# A helical minibinder against a Meloidogyne CYTH domain protein

The starting design is a 66-residue minibinder that lays two helices against a CYTH domain-containing protein from Meloidogyne.

Target sequence: MPKNIEIKAKIPSKQKVENYHNLLTQSCGQAEIIHQHDTFFNTEKGRLKLREFFGDEQKKKEPELIFYERNDQNGPKLSDFTQVKLGNKSEGIKEVLSCAYGVKGCVRKKRTLYIYQTQTRVHIDEVENLGDFIEIEVCLRENQTEKEGKEILINLSKYLDISNNDLIEVAYLDLLSK

Starting design: MSKEMAFMMMGMLNGMMNMLGDRLFEIERSGDSSPEARMMKSMLRQMIRMLQEQFKELPKFLQQLQ

Here is the predicted structure of the unmutated complex.
């Protein structure tokens, strides 16, 4: 499975949201807009979520079942996850898991995705009932070390002027539970 | 070169890098260790590096227009 180095930050104002879009459009061109609904299930370890995609999409996105361990660091961190694409069985699987484990909560968001220089995904997320967030994910290539990935992420974060005071280490679900 | 042309070139270079990177990532995920796959990956990495060098000159040019 691919390994990512990532950070996530709150965007403190709508003006800053606009500034991020301007900078990223200049560097990346046109973005992709993705509407996501994540259902989280109660598990003893880690996070288990089923991700669904909504809207009148020109390209079909398969629902996904995703498991990952929490990492509560601020700043650049390695992210490991396991995922399975569900195809047309996703509603049945969602029901089975909901009955077996119960639903911990849901997160709905509008994600604007920019691909920066092939391996870096920058997300501007409008999260329902929570606010606006920016996430940078560097997908490590097989010939790159974790240190090289962190350097890519730090350089882009500096270019975008992401404040350390805005960094968050928790999932949107956790913020919504507070 | 105008400001608008520089932005257009940045987007175009980024798009070209993304296309090459998609191909590179596909080969890496495949696990293909053949000499042909190794040669293709090396060439794609080199092409991406060349485009990255061209890309980084455009922000410098844009600063000179200020």
């Amino acid at each position: 499975m691919p390994k990512n180095i990532e950070i996530k930050a709150k965007i403190p104002s709508k003006q800053k949201v606009e500034n991020y879009h301007n900078l990223l459009t200049q560097s990346c061109g046109q973005a992709e807009i993705i509407h996501q609904h994540d259902t989280f299930f109660n598990t003893e370890k880690g996070r288990l979520k089923l991700r669904e995609f909504f809207g009148d999409e020109q390209k079909k996105k398969e629902p996904e079942l995703i498991f990952y361990e929490r990492n509560d660091q601020n700043g650049p961190k390695l992210s490991d996850f396991t995922q399975v694409k569900l195809g047309n069985k996703s509603e049945g699987i969602k029901e089975v898991l909901s009955c077996a484990y119960g639903v911990k909560g849901c997160v709905r968001k509008k994600r604007t995705l920019y691909i920066y220089q092939t391996q870096t995904r920058v997300h501007i997320d409008e999260v329902e009932n929570l606010g606006d967030f920016i996430e940078i994910e560097v997908c490590l290539r097989e010939n790159q070390t974790e240190k090289e990935g962190k350097e890519i992420l730090i350089n882009l974060s500096k270019y975008l002027d992401i404040s350390n005071n805005d960094l968050i280490e928790v999932a949107y679900l956790d913020l919504l539970s507070k | 070169m105008s400001k608008e042309m520089a932005f257009m070139m940045m987007g175009m270079l980024n798009g070209m890098m993304n296309m090459l990177g998609d191909r590179l990532f596909e080969i890496e995920r495949s696990g293909d260790s053949s000499p042909e796959a190794r040669m293709m990956k090396s060439m794609l990495r080199q092409m991406i590096r060349m485009l990255q060098e061209q890309f980084k000159e455009l922000p410098k040019f844009l600063q000179q227009l200020q």

On binder helix 1, Phe7 and Met10 rest against the target's helical residues Gln26 and Ser27. Further along, Asn14 and Asn18 hydrogen bond to the target backbone between Ile115 and Thr118, where a strand runs into a loop. On helix 2, Phe55 lies against target Ser27 and Tyr116, while Lys41 and Arg45 form salt bridges with target Glu142 in another loop.

All structures here are models, and the binding effects estimated from them have not been tested by experiment. Each mutant is made from, and compared with, the working design, meaning the best so far.

## The binder's C-terminus and helix 1

What does p.Gln66Arg do at the binder's last residue? Predicted affinity is essentially unchanged. Neither glutamine nor arginine makes lasting contact with the target, so the added charge has no evident partner. The starting design remains the working design.

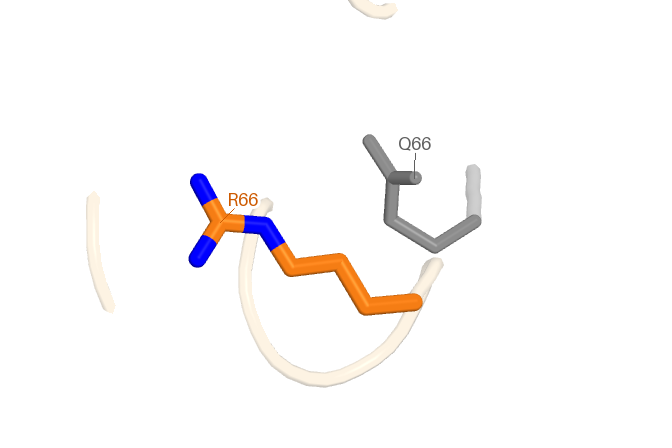
The site of p.Gln66Arg, with the old side chain gray and the new one orange; target residues, blue in these close-ups, are too distant to appear. These views use one predicted model apiece and draw its polar contacts as dashes; the text follows the consensus of the predictions, so the two can differ.

How does the charge reversal p.Glu28Lys fare? The mutant underperforms badly in silico and is dropped. Binder Glu28 touches target Glu142, a like charge, so lysine might seem a natural partner, yet the mutant cannot be placed reliably on the target. Repulsion from nearby target Arg141 is one possibility, but there are no dependable contacts to confirm it.

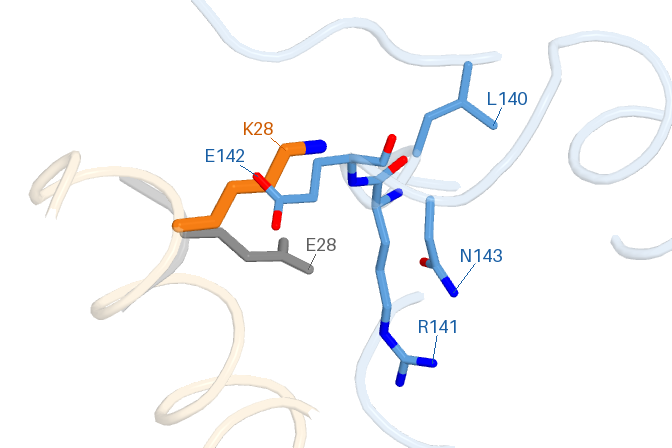
The p.Glu28Lys mutant laid onto the earlier pose, beside target Arg141, Glu142 and Asn143.

What follows from p.Asn18Asp, which keeps the side chain's shape? Predicted affinity decreases sharply, and Asn18 stays. Its amide hydrogen bonds to the backbone of target Ile115 and Thr118, whereas the mutant has no trustworthy binding mode. Aspartate lacks a side-chain hydrogen donor and adds a negative charge, either of which may be costly in this design.

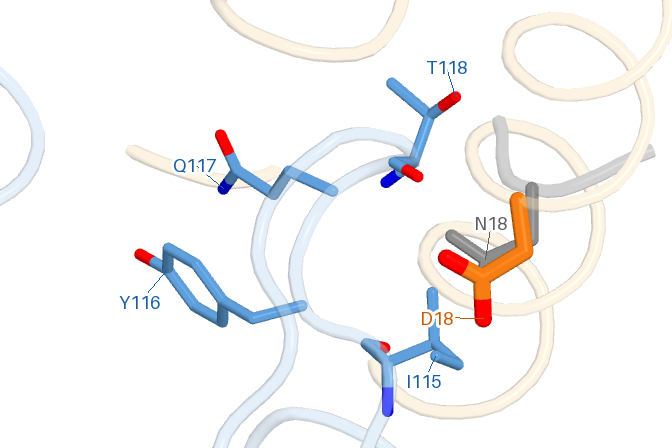
The p.Asn18Asp mutant laid onto the earlier pose, near target Ile115 to Thr118.

What happens with an aromatic ring one turn earlier, in p.Asn14Tyr? The modelled interface deteriorates severely, and the substitution is discarded. Binder Asn14 nestles against target Ser27 and Cys28 while hydrogen bonding to the backbone of Ile115 and Gln117. With tyrosine, no convincing arrangement emerges, probably because the ring is too bulky for this junction and cannot reproduce the amide's bonds.

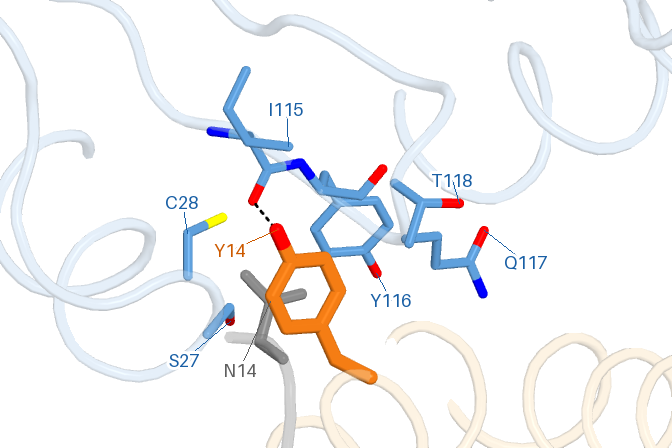
The site of p.Asn14Tyr, with target Ser27, Cys28 and Ile115 to Thr118.

And the same ring in p.Asn18Tyr? This mutant falls far behind in silico and is set aside. Tyrosine gives up the backbone hydrogen bonds and leans on target Ile115, Thr118, Gln119 and Arg121, and the binder shifts. Binder Phe7 gains contacts with target Thr25, Gly29 and Gln30, but Asn14 loses its contact with Cys28 and its bond to Gln117, and Met17 leaves Gln117 too. The ring seems to fit only by disturbing its neighbours.

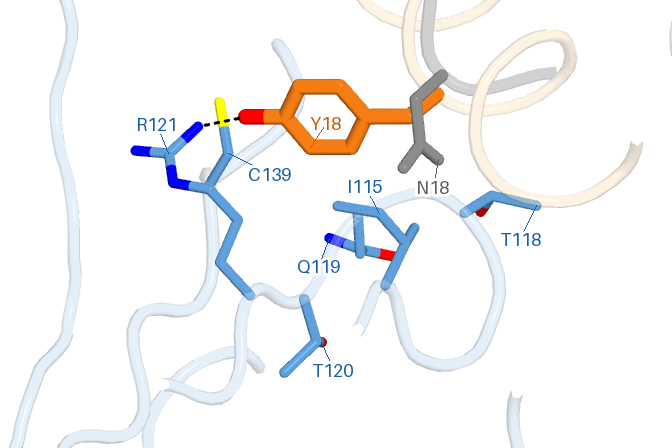
The p.Asn18Tyr substitution, with the old binder laid onto the new pose, near target Ile115, Thr118, Gln119 and Arg121.

What is the effect of p.Phe7Leu? The modelled interface is about as good as before. Leucine rests against target Gln26 just as phenylalanine does, suggesting that a nonpolar surface suffices here without an aromatic ring. The working design keeps Phe7.

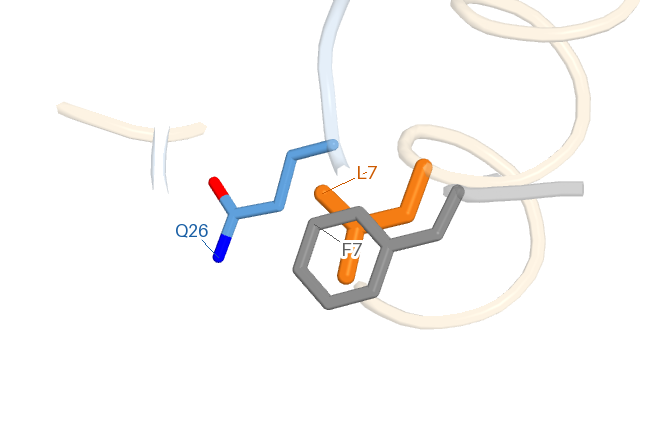
The p.Phe7Leu substitution beside target Gln26.

## The C-terminal part of binder helix 2

How does a flexible side chain perform in p.Phe55Met? Predicted affinity decreases greatly, so the mutant is dropped. Binder Phe55 spans target Ser27 and Tyr116, but methionine only grazes Ser27 and Gln117 and misses Tyr116. A new contact between binder Met17 and target Thr118 does not compensate. The broad, flat ring apparently fills this space better than a slender chain.

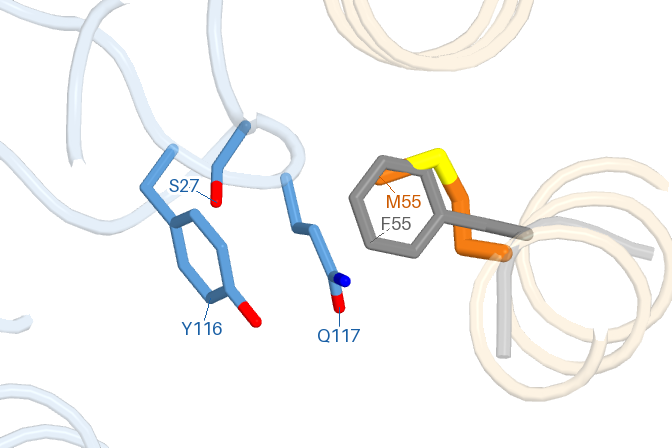
The p.Phe55Met substitution among target Ser27, Tyr116 and Gln117.

What about a branched one, in p.Phe55Leu? It also underperforms by a wide margin in silico, and Phe55 stays. The binder no longer settles into a credible position. Leucine is shorter and may be unable to bridge target Ser27 and Tyr116, so the exchange tolerated at binder position 7 does not transfer here.

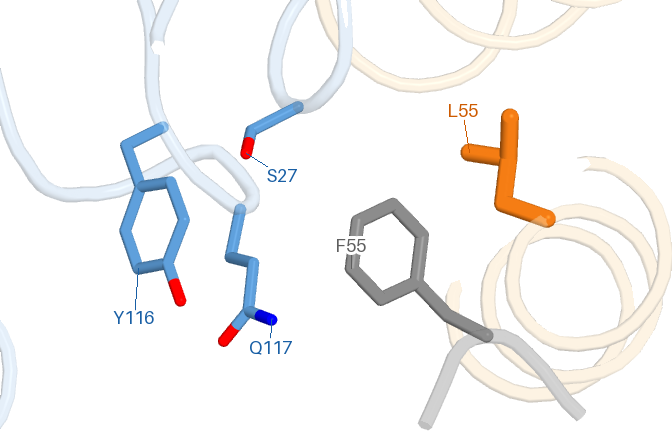
The site of p.Phe55Leu, with target Ser27, Tyr116 and Gln117.

What comes of p.Pro59Val? Predicted affinity increases, and this mutant becomes the working design. Neither residue touches the target consistently at this stage, so contacts do not explain the gain. Proline lacks a backbone amide hydrogen and disrupts helices, and removing it may let helix 2 form more regularly.

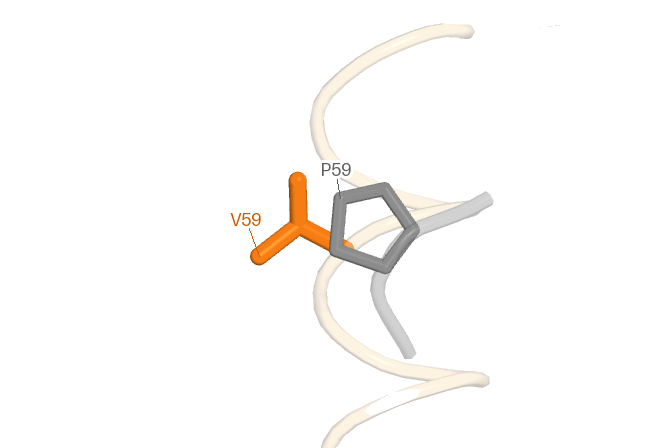
The site of p.Pro59Val, with no target residue near enough to draw.

With Val59 in place, what does p.Lys56Asn do? The modelled interface improves, and Asn56 is carried forward. Lysine has no stable partner, whereas asparagine hydrogen bonds to target Gln117, and binder Gln52 loses its own bond to that residue. Binder Phe55 also gains contact with Gln117, and Phe7 with target Leu23. The short amide may suit Gln117 better while helping both helices settle.

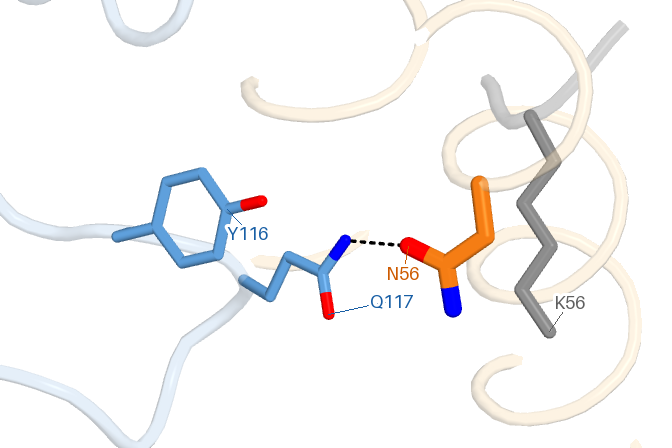
The p.Lys56Asn substitution beside target Tyr116 and Gln117.

How does this design respond to p.Phe55Ala? Predicted affinity decreases, and the substitution is not kept. Phenylalanine now lies against target Tyr116 and Gln117, while alanine merely brushes Gln117. Binder Gln63 reaches target Tyr159, but Asn18 loses its bond to the Ile115 backbone. Loss of the ring again seems responsible. The penalty is milder than with methionine or leucine, though those were tested in a different background.

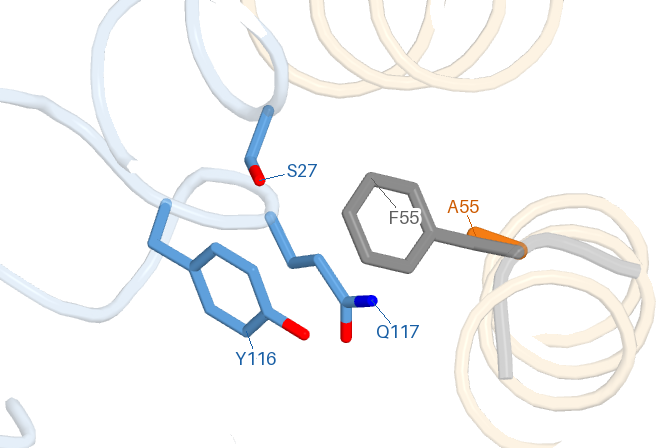
The p.Phe55Ala substitution with target Ser27, Tyr116 and Gln117.

## Early helix 1 and mid-helix 2 of the binder

What does a polar ring do in p.Phe7His? The mutant underperforms in silico, and Phe7 remains. Phenylalanine by now touches both Leu23 and Gln26 of the target. Histidine keeps Gln26 and even hydrogen bonds to it, but loses Leu23. Together with the neutral leucine result, this suggests that nonpolar contact is worth more here than an added hydrogen bond.

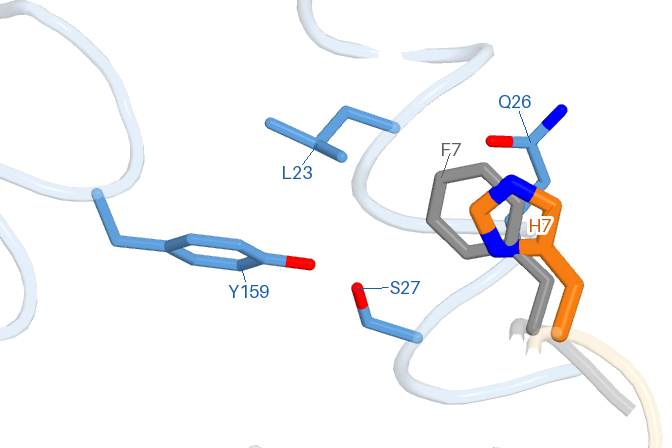
The p.Phe7His substitution near target Leu23, Gln26, Ser27 and Tyr159.

What is the result of removing a side chain with p.Ile48Gly? The modelled interface deteriorates drastically, and the mutant is rejected. Binder Ile48 only skims target Thr118 and Arg141, yet without it the complex cannot be modelled with confidence. Such light contact hardly explains the loss. More likely, isoleucine supports the binder's own fold, while glycine leaves a cavity and loosens the helix.

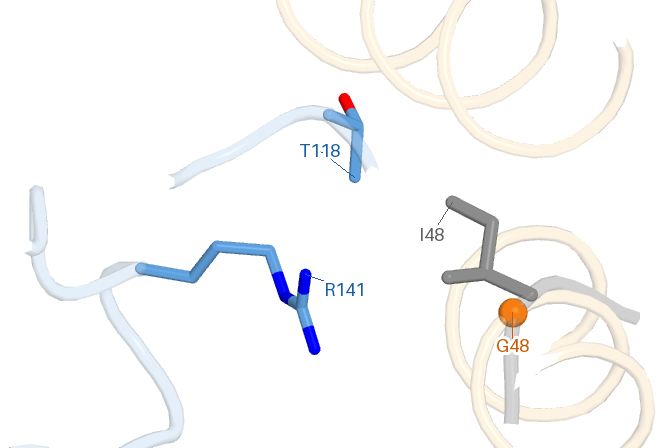
The p.Ile48Gly mutant laid onto the earlier pose, near target Thr118 and Arg141.

And adding a side chain with p.Gly11Lys? This mutant outperforms the working design in silico and replaces it, carrying Val59 and Asn56 along. Glycine scarcely reaches target Gln26 and Ser27, whereas lysine lies against Gln26 and Gly29. No salt bridge appears, so the benefit probably comes from the long chain covering more surface, perhaps helped by lysine's stronger preference for helices.

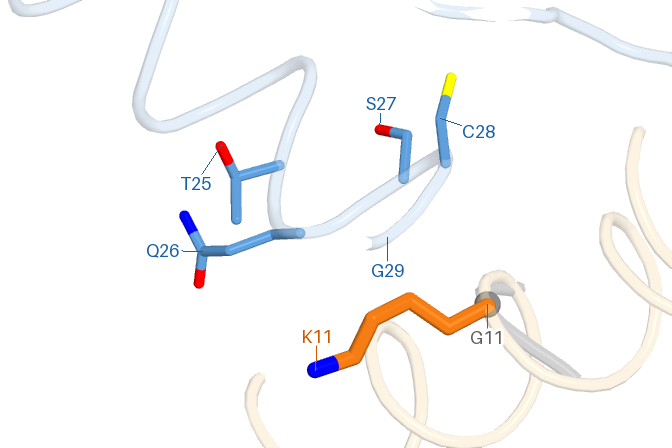
The p.Gly11Lys substitution beside target Thr25 to Gly29.

## The target's loops and Tyr159

What happens when p.Glu28Gln neutralises a charge? Predicted affinity holds about level, and Glu28 is retained. Glutamine removes the like-charge pairing with target Glu142 but makes no persistent contact of its own. That pairing seems to cost little overall, and the earlier lysine result probably reflects what lysine introduces more than the loss of glutamate.

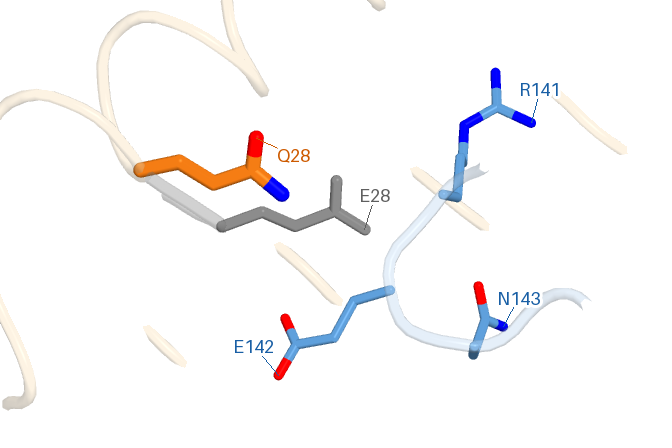
The p.Glu28Gln substitution near target Arg141, Glu142 and Asn143.

How does p.Asn18Asp fare in the present background? This time the mutant roughly ties in silico, and Asn18 stays. Asparagine here touches target Ile115 and bonds to the Thr118 backbone. Aspartate makes only glancing contact with both, while binder Met17 gains contact with Thr118. The substitutions adopted since the first attempt may hold the binder well enough to absorb the loss, so the importance of this amide appears to depend on context.

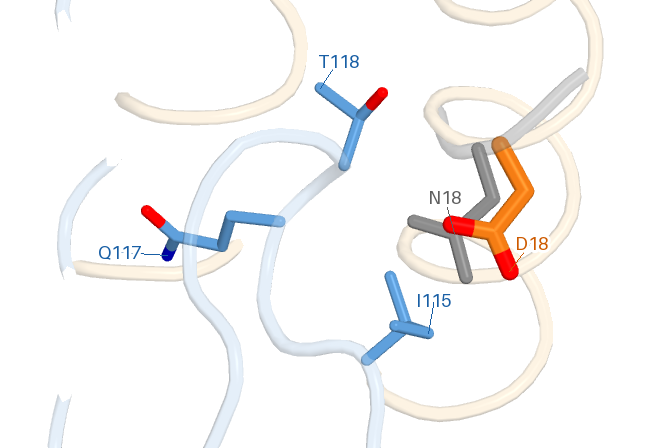
The p.Asn18Asp substitution near target Ile115, Gln117 and Thr118.

What does p.Lys41Gly do? The modelled interface is of much the same quality, and the working design is unchanged. The salt bridges from binder Lys41 and Arg45 to target Glu142 both vanish, as does the like-charge approach of binder Glu28. Either these effects offset one another, or the charge pairs contribute little, as is common when they are exposed to water.

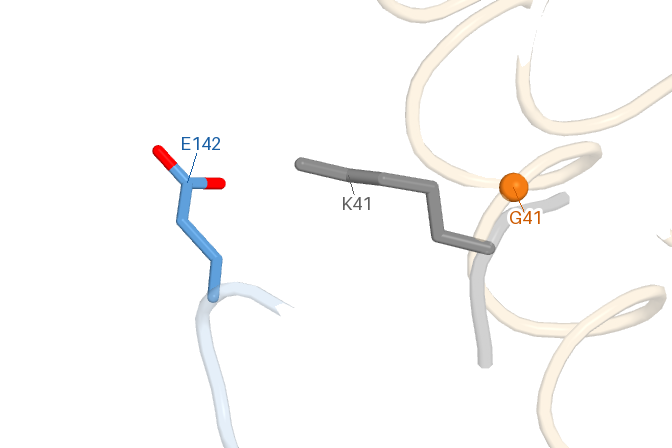
The p.Lys41Gly substitution beside target Glu142.

What does the longer side chain of p.Val59Met bring? Predicted affinity barely moves, so Val59 stays. Valine has by now come to rest against target Tyr159, and methionine does likewise. Binder Gln63 also reaches Tyr159, while Phe55 loses contact with target Gln117. Either nonpolar side chain seems adequate here.

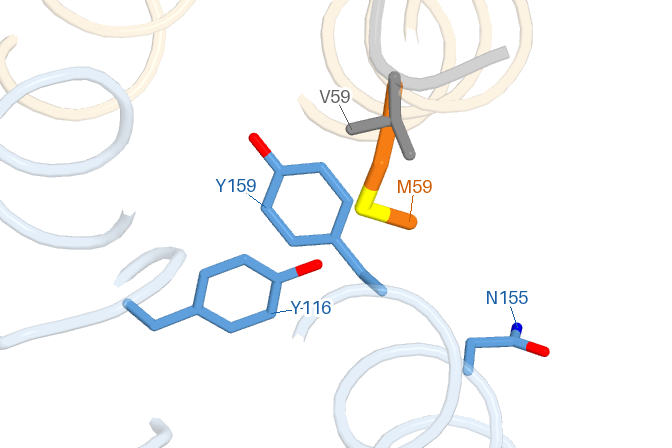
The p.Val59Met substitution near target Tyr116, Asn155 and Tyr159.

## The whole interface

The best design combines p.Gly11Lys, p.Lys56Asn and p.Pro59Val. It far outperforms the starting design in silico, and its interface is predicted with confidence.

Final design: MSKEMAFMMMKMLNGMMNMLGDRLFEIERSGDSSPEARMMKSMLRQMIRMLQEQFNELVKFLQQLQ

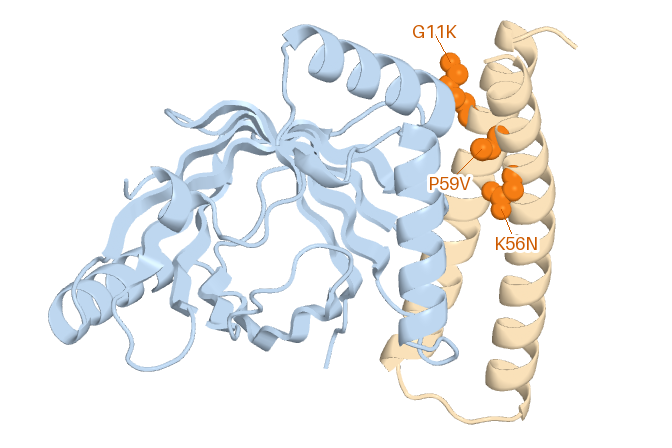
The final complex, with the target pale blue, the binder pale orange and the side chains that differ from the start shown as orange spheres.

The predictions favor a binder that covers the target's Leu23 to Gly29 stretch together with Ile115 to Thr118. At the centre, they favor Asn14, whose small amide bonds to the target backbone, and Phe55, whose ring lies against target Tyr116 and Gln117. Binder position 18 is safest as asparagine, with aspartate tolerated only in the later design.

Around that centre, the models prefer a nonpolar residue at binder position 7, a long side chain such as lysine at 11, asparagine at 56 to bond with target Gln117, and valine or methionine at 59 against target Tyr159. The salt bridges to target Glu142 appear dispensable.

The predictions argue against tyrosine at binder positions 14 and 18, smaller or nonaromatic replacements for Phe55, histidine at 7, lysine at 28, glycine at 48 and proline at 59.